Target, a head-tail connector protein from Paenibacillus larvae (possibly a single domain of it): GDQTLSTLLESAKEYLANTGVKESNNYLYKLAVMVWVSIYYEMDDRTLDKLKQSLQTMILQLREVPAT

Starting antibody Fv, heavy and light chains: VH: EVQLQESGPSLVKPSQTLSLTCSVTGVSITKRDWNWIRKFPGNKFEYMGYIDFIGWTNYNPSLKSRISFTRDTSKNQFYLKLNSVTTEDTATYYCAIHLEWIWGAGTTVTVSS VL: DVVMTQSPVSLPVSLGDQASISCRSSQSLVTVNGNNNLHWFLQKPGQSPKLLIYKASNRYSGVPDRFSGSGSGTDFTFKISRVEAEDLGVYFCFQALTLPLTFGGGTKLEIK

Here is the predicted structure of the unmutated complex.
């Protein structure tokens, strides 16, 4: 129930951080988290591909380039 | 420091499959996105796509029917296969890490009879 | 695909001159955060590409301050304030917003 959702939300945030997207109150960030969680529950391959593409587009919008 | 090195055949015959390896040091491939890019004669680059740190792929639609990426996290390597090559696939092939955009040295592949 | 149009194709300069390179995209490169996902690379002869400017105007670590970038939306400019011999090579703009990611056609910087 709530523990499973909480675990998925933390996993989404960790995934996004590893791609270079910092946690924020930005609407698009929150949507990206929700799309990542939706991918977890998705069983149809075409819908899964569309969700992944949508997430990839959001990541490109949100991503920061490290100056290192 | 992060380093990438491409390896594979320098000559491939038409209709065969091109297979390339990118070897990564300095960071685990379980982070970031791992890209393939090629440069044709005449200074024209083509972004081929990426494999991300959990193994999800995105391919340039122009290549989608012929291309696949895989990885081996235990060897810290990721791979390119390009099926049914023609002379138009002759290029220098690079691997690169997103977000830092550090590129490998590149490997030149000629497709010829 | 987003088309990246780069000019000039070849840019002969004398050492110490200013160099200016133009890049235009067929679609806006502005993100929801107000950044421009346009990067500039240099490929020197016999070397792999190296990142110089990211997000239109930010110099990458270790890049000399004679290199700069500007522009927004669809029109971008890369400048070298005082060209040095080590700056020879081909400069590329690159959009990192819309898949598939795409490159400009390149500008060869050559010393007269």
């Amino acid at each position: 129930g709530d523990q499973t959702l909480s675990t998925l939300l933390e996993s989404a945030k960790e995934y996004l951080a590893n791609t270079g997207v910092k946690e924020s109150n930005n609407y698009l960030y929150k949507l990206a988290v929700m799309v990542w969680v939706s991918i977890y529950y998705e069983m149809d391959d075409r819908t899964l591909d569309k969700l992944k593409q949508s997430l990839q587009t959001m990541i490109l919008q949100l991503r920061e380039v490290p100056a290192t | 420091e992060v380093q990438l090195q491409e390896s594979g055949p320098s000559l491939v015959k038409p209709s065969q499959t091109l297979s390339l390896t990118c070897s990564v040091t300095g960071v685990s491939i379980t982070k970031r996105d791992w890209n393939w890019i090629r440069k044709f004669p005449g200074n024209k680059f083509e972004y081929m796509g990426y494999i991300d740190f959990i193994g999800w792929t995105n391919y340039n639609p122009s290549l989608k029917s012929r291309i696949s990426f895989t990885r081996d996290t235990s060897k810290n390597q990721f791979y390119l296969k390009l099926n049914s090559v023609t002379t138009e696939d002759t290029a220098t092939y690079y691997c690169a890490i997103h977000l830092e955009w550090i590129w490998g040295a590149g490997t030149t592949v000629t497709v010829s009879s | 695909d987003v088309v990246m149009t780069q000019s000039p194709v070849s840019l002969p300069v004398s050492l110490g001159d200013q160099a200016s390179i133009s890049c235009r995209s067929s679609q806006s490169l502005v993100t929801v955060n107000g950044n421009n996902n346009l990067h500039w690379f240099l490929q020197k002869p016999g070397q792999s590409p190296k990142l110089l400017i990211y997000k239109a105007s930010n110099r990458y670590s270790g890049v000399p301050d004679r290199f700069s970038g500007s522009g927004s939306g669809t029109d971008f400019t890369f400048k070298i304030s005082r060209v040095e011999a080590e700056d020879l090579g081909v400069y590329f703009c690159f959009q990192a917003l819309t898949l598939p990611l795409t490159f400009g056609g390149g500008t060869k910087l050559e010393i007269k």

The target site comprised helical residues, including E14, Y15, N18, T19, W36, I39, K52, Q56, L60 and Q61, and loop residues, including G20 and the stretch from R63 to T68. Residues are numbered sequentially along each chain, not by an antibody convention. All structures and binding outcomes here were computed rather than measured. Each mutant was made from, and compared with, the best design so far, the incumbent. The first incumbent was the starting Fv, which could not be placed on the target with confidence.

## Mutant 1

Heavy D52H + light N37H was predicted to bind less tightly than the incumbent. Imidazole rings replaced smaller polar groups in CDR-H2 and CDR-L1. Neither design had a reliable pose, so no contact could explain the decline.

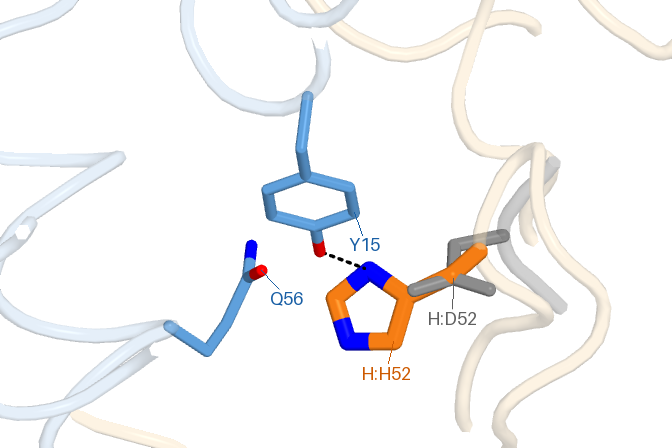
Heavy D52H with target Y15 and Q56; in the close-ups, old side chains are gray, new ones orange and target residues blue. Here and below, any dashes link polar atoms that lie close in one sampled model; a bond that most other predictions lack is treated as absent in the text.

## Mutant 2

After heavy I54G + light N37V + light L99H, modelled binding was weaker. The mutations removed a CDR-H2 side chain, made a CDR-L1 position nonpolar and made a CDR-L3 position polar. The binding mode remained unresolved.

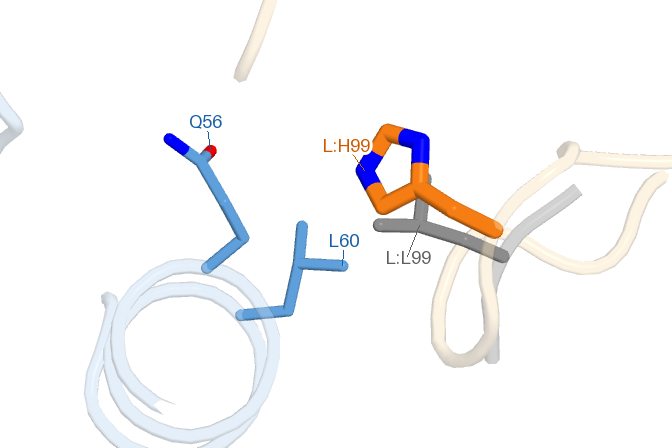
Light L99H with target Q56 and L60.

## Mutant 3

Light H39D + light K55V + light S61M was expected to make binding neither appreciably stronger nor weaker. Adding an acid and removing a lysine made the light chain more negative, but no dependable pose emerged. The starting Fv remained the incumbent.

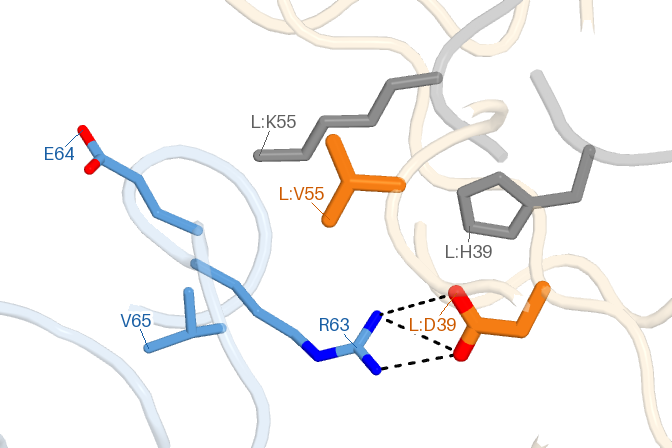
Light K55V and light H39D with target R63, E64 and V65.

## Mutant 4

For light Y60D + light A96I, predicted affinity showed a decline from the incumbent. CDR-L2 traded an aromatic ring for a charge, and CDR-L3 gained bulk. With placement still uncertain, the cause was unclear.

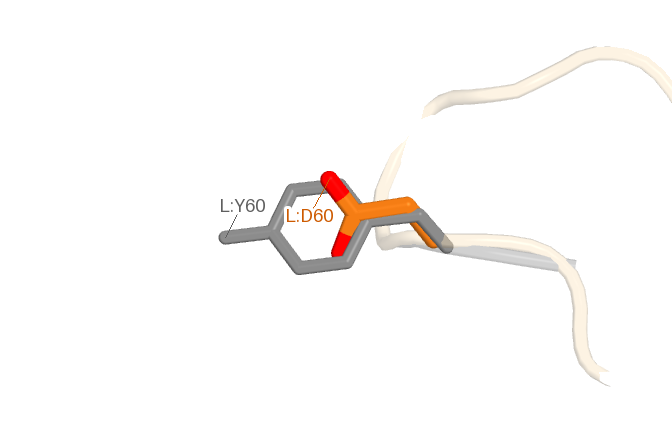
Light Y60D, with the old binder laid onto the new pose and no target residue close enough to draw.

## Mutant 5

Under heavy L99H + light T31L + light K55W, computed affinity went down. The CDR-H3 position became more polar and both light positions more hydrophobic, without settling the Fv on the target.

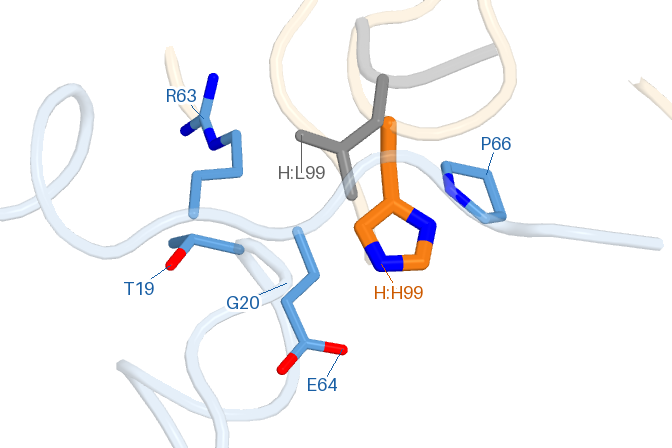
Heavy L99H with target T19, G20, R63, E64 and P66.

## Mutant 6

The heavy N58Q + light S61F + light A96K mutant was predicted to hold the target less tightly than the incumbent. Every side chain grew, but there were no trustworthy contacts to show whether crowding was responsible.

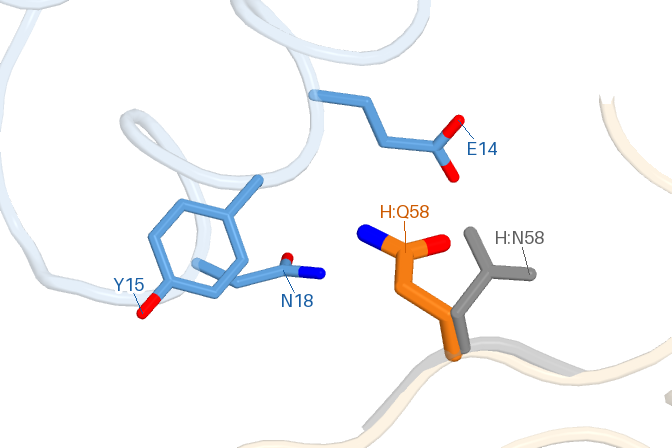
Heavy N58Q with target E14, Y15 and N18, the old binder laid onto the new pose.

## Mutant 7

Binding after heavy F53Y + light V32P + light N37L was computed to be weaker. Heavy 53 stayed aromatic, while CDR-L1 gained a proline and lost a side-chain amide. The pose remained uncertain. Light N37 had now been replaced in three poorer mutants, though never alone.

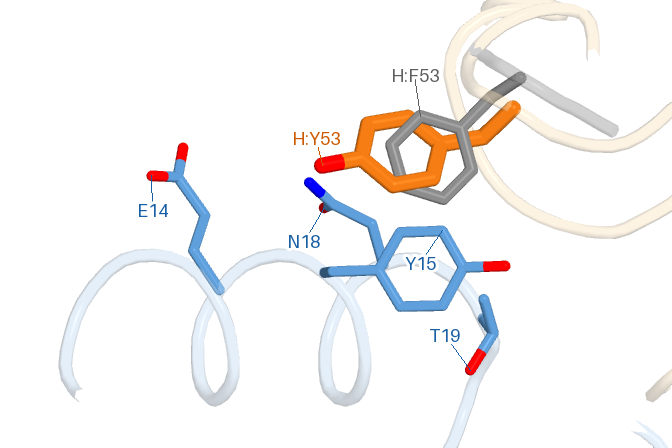
Heavy F53Y with target E14, Y15, N18 and T19.

## Mutant 8

There was reason to expect that heavy I54L + heavy L99R + light L101F weakened binding. A positive charge in CDR-H3, accompanied by two hydrophobic exchanges, yielded no credible complex to interpret. The starting Fv stayed in place.

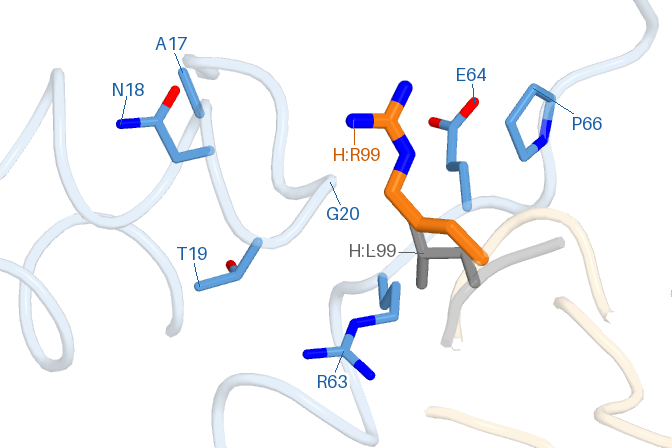
Heavy L99R with target A17, N18, T19, G20, R63, E64 and P66.

## Mutant 9

For heavy F53N + light N33V, predicted affinity showed a large improvement over the incumbent. A confident pose appeared for the first time. Heavy N53, in CDR-H2, packed against target Y15 and N18, while light V33, in CDR-L1, only grazed target N26 and Q61.

A compact amide plausibly suited this partly polar helical surface better than phenylalanine or tyrosine. The closer contact pointed to heavy N53, but neither mutation was tested alone. Both were carried forward.

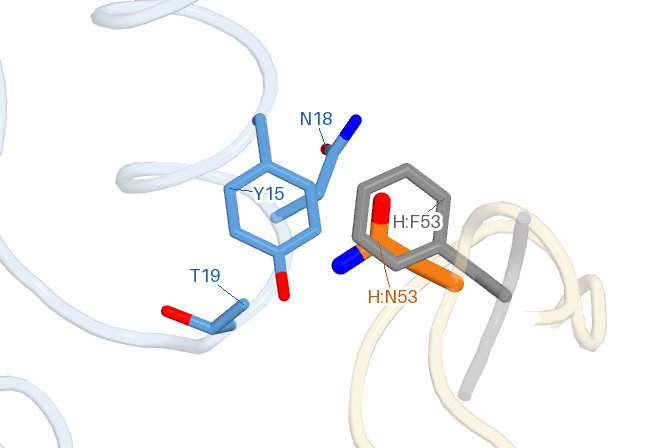
Heavy F53N with target Y15, N18 and T19.

## Mutant 10

Under heavy N53H + heavy I54V + heavy H98M, modelled affinity fell sharply. In the incumbent, heavy N53 and I54 both lay against target Y15, and heavy H98 packed and hydrogen-bonded with target R63. The mutant lost the defined pose altogether. A ring at heavy 53 may again have fitted poorly, although the other mutations could have contributed. The set was discarded.

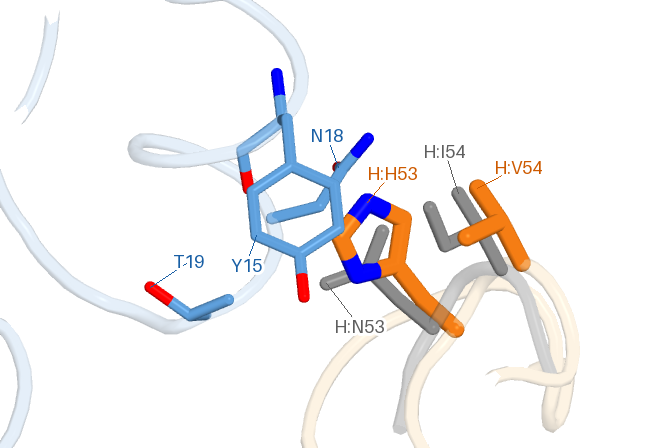
Heavy N53H and heavy I54V with target Y15, N18 and T19.

## Mutant 11

Heavy I54V + heavy H98M + heavy L99P was predicted to bind more tightly than the incumbent. Heavy V54 preserved the packing on target Y15. Heavy M98 still lay against target R63, without the histidine's hydrogen bond. Heavy P99 kept the leucine's contacts with target R63 and E64 but gave up V65 and P66. Elsewhere, heavy R32 gained a hydrogen bond to the backbone of target A17.

Proline restricts the backbone and may have steadied CDR-H3. Since heavy I54V + heavy H98M also occurred in mutant 10, the difference lay in keeping heavy N53, introducing heavy P99, or both. This mutant became the incumbent.

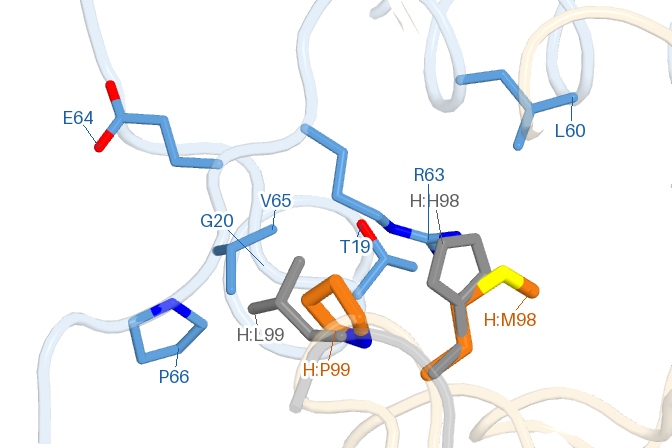
Heavy L99P and heavy H98M with target T19, G20, L60, R63, E64, V65 and P66.

## Mutant 12

After heavy R32I + heavy P99L + light Y60K, computed binding was far weaker, and the Fv could no longer be placed reliably. Heavy R32 had hydrogen-bonded to the backbone of target A17 and N18, heavy P99 had packed on target R63 and E64, and light Y60 had rested on target V65.

Isoleucine offers no side-chain hydrogen bonds, and lysine lacks tyrosine's flat packing face. Leucine at heavy 99 had been compatible with a pose in mutant 9, though beside H98 rather than M98. The causes could not be separated, and the incumbent stood.

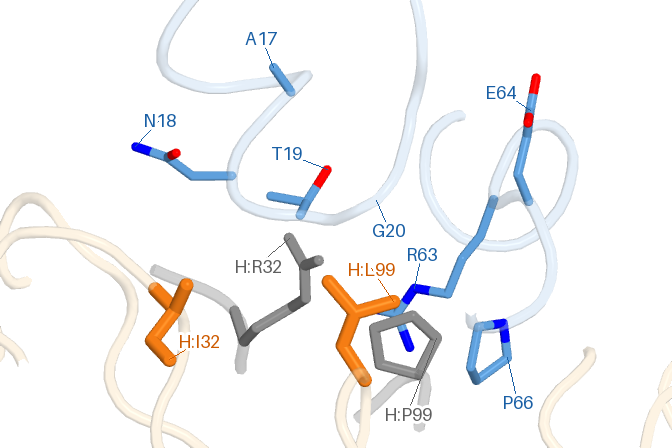
Heavy P99L and heavy R32I with target A17, N18, T19, G20, R63, E64 and P66.

## Mutant 13

Heavy Y50I + light V30L + light T98F was expected to strengthen binding. Heavy Y50, in CDR-H2, had packed and hydrogen-bonded with target Q56, whereas isoleucine made no lasting target contact. Neither light position engaged the target steadily, before or after.

The gains appeared elsewhere. Heavy K31 formed a salt bridge with target E14, and heavy D33 and P99 packed on target T19, while heavy R32 lost its hydrogen bonds to target A17 and N18. This suggested an indirect effect, perhaps a reseating of the loops, and showed that those bonds were dispensable in this setting. All three mutations were retained.

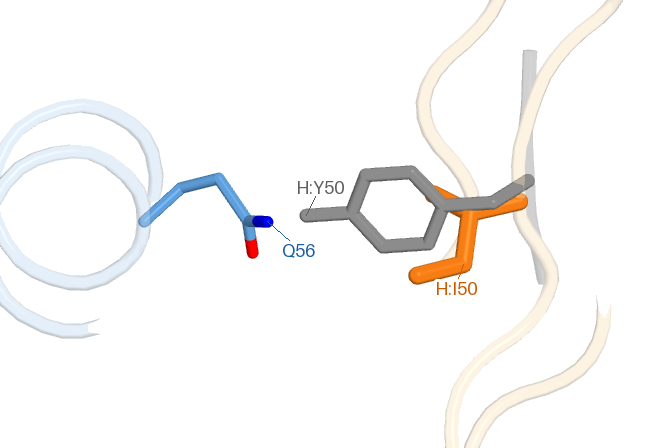
Heavy Y50I with target Q56.

## Mutant 14

For light L97I + light L99V, predicted affinity showed a steep decline from the incumbent. Both CDR-L3 leucines had packed on target L60, and light L97 also on target Q61. Light I97 kept only Q61, and light V99 merely brushed target Q56 and L60. A new hydrogen bond between heavy T30 and target N18 did not compensate.

Isoleucine and valine branch closer to the backbone than leucine, and valine is shorter. They probably could not cover target L60 as well, despite being hydrophobic. The leucines were kept.

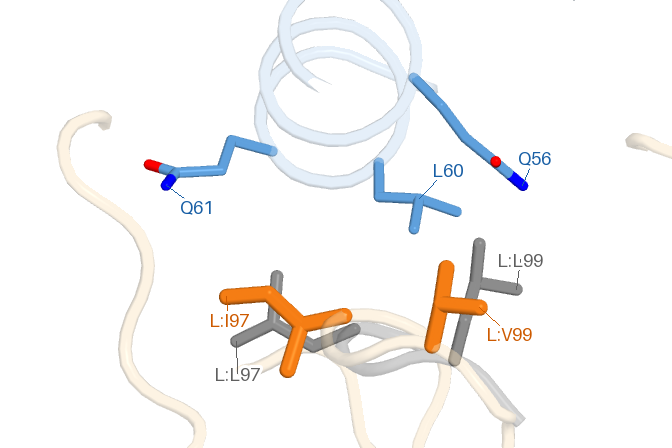
Light L97I and light L99V with target Q56, L60 and Q61.

## Mutant 15

Under heavy W56Y + light L101Y, modelled affinity dropped greatly, and the pose became uncertain. Heavy W56, in CDR-H2, had spanned target Y15, W36, I39 and K52, while light L101 had only skimmed target L60. Tyrosine's smaller ring may have covered the tryptophan's patch poorly, but a bulkier, more polar residue at light 101 could also have interfered. Neither mutation was kept.

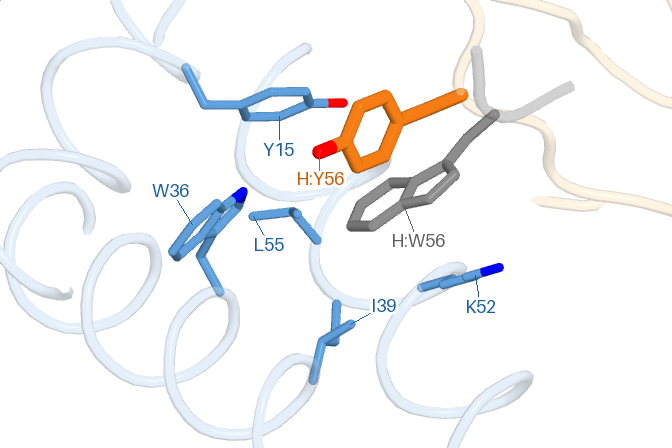
Heavy W56Y with target Y15, W36, I39, K52 and L55.

## What the target favored

The best design was mutant 13, confidently posed and predicted to bind far better than the start. It carried heavy Y50I + F53N + I54V + H98M + L99P and light V30L + N33V + T98F.

Final sequences: VH: EVQLQESGPSLVKPSQTLSLTCSVTGVSITKRDWNWIRKFPGNKFEYMGIIDNVGWTNYNPSLKSRISFTRDTSKNQFYLKLNSVTTEDTATYYCAIMPEWIWGAGTTVTVSS VL: DVVMTQSPVSLPVSLGDQASISCRSSQSLLTVVGNNNLHWFLQKPGQSPKLLIYKASNRYSGVPDRFSGSGSGTDFTFKISRVEAEDLGVYFCFQALFLPLTFGGGTKLEIK

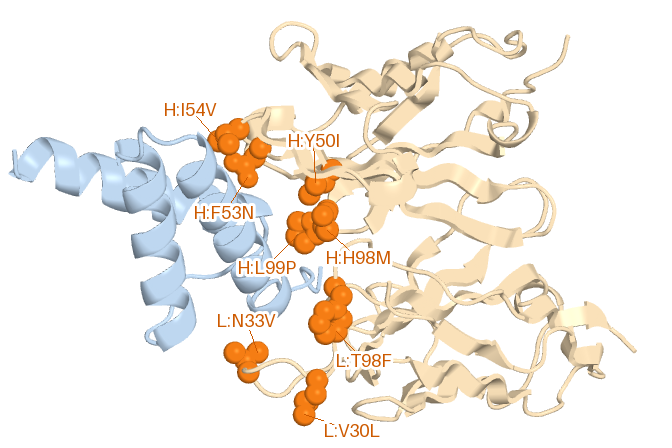
The final complex, with the target pale blue, the binder pale orange and side chains that differ from the start as orange spheres.

Around target Y15, the predictions favored compact hydrogen-bonding residues at heavy D52 and N53, a small hydrophobe at heavy 54, and a broad indole at heavy W56 that also reached target W36, I39 and K52. Opposite charges paired heavy K31 with target E14 and heavy D33 with target R63. Heavy M98 packed on R63, and heavy P99 bridged target T19, G20, R63 and P66.

On the light chain, the predictions favored leucines at 97 and 99 against target L60, with T31 and V32 against target Q61. Light N37 and K55 hydrogen-bonded to the backbone of target L60 and R63, respectively, and light Y54 and Y60 offered aromatic faces to target V65.

The models argued against rings at heavy 53, a smaller aromatic at heavy 56, β-branched replacements for light L97 and L99, and loss of the polar groups at light 37 or the ring at light 60. Because every mutation came with others, these preferences remain inferences from combinations.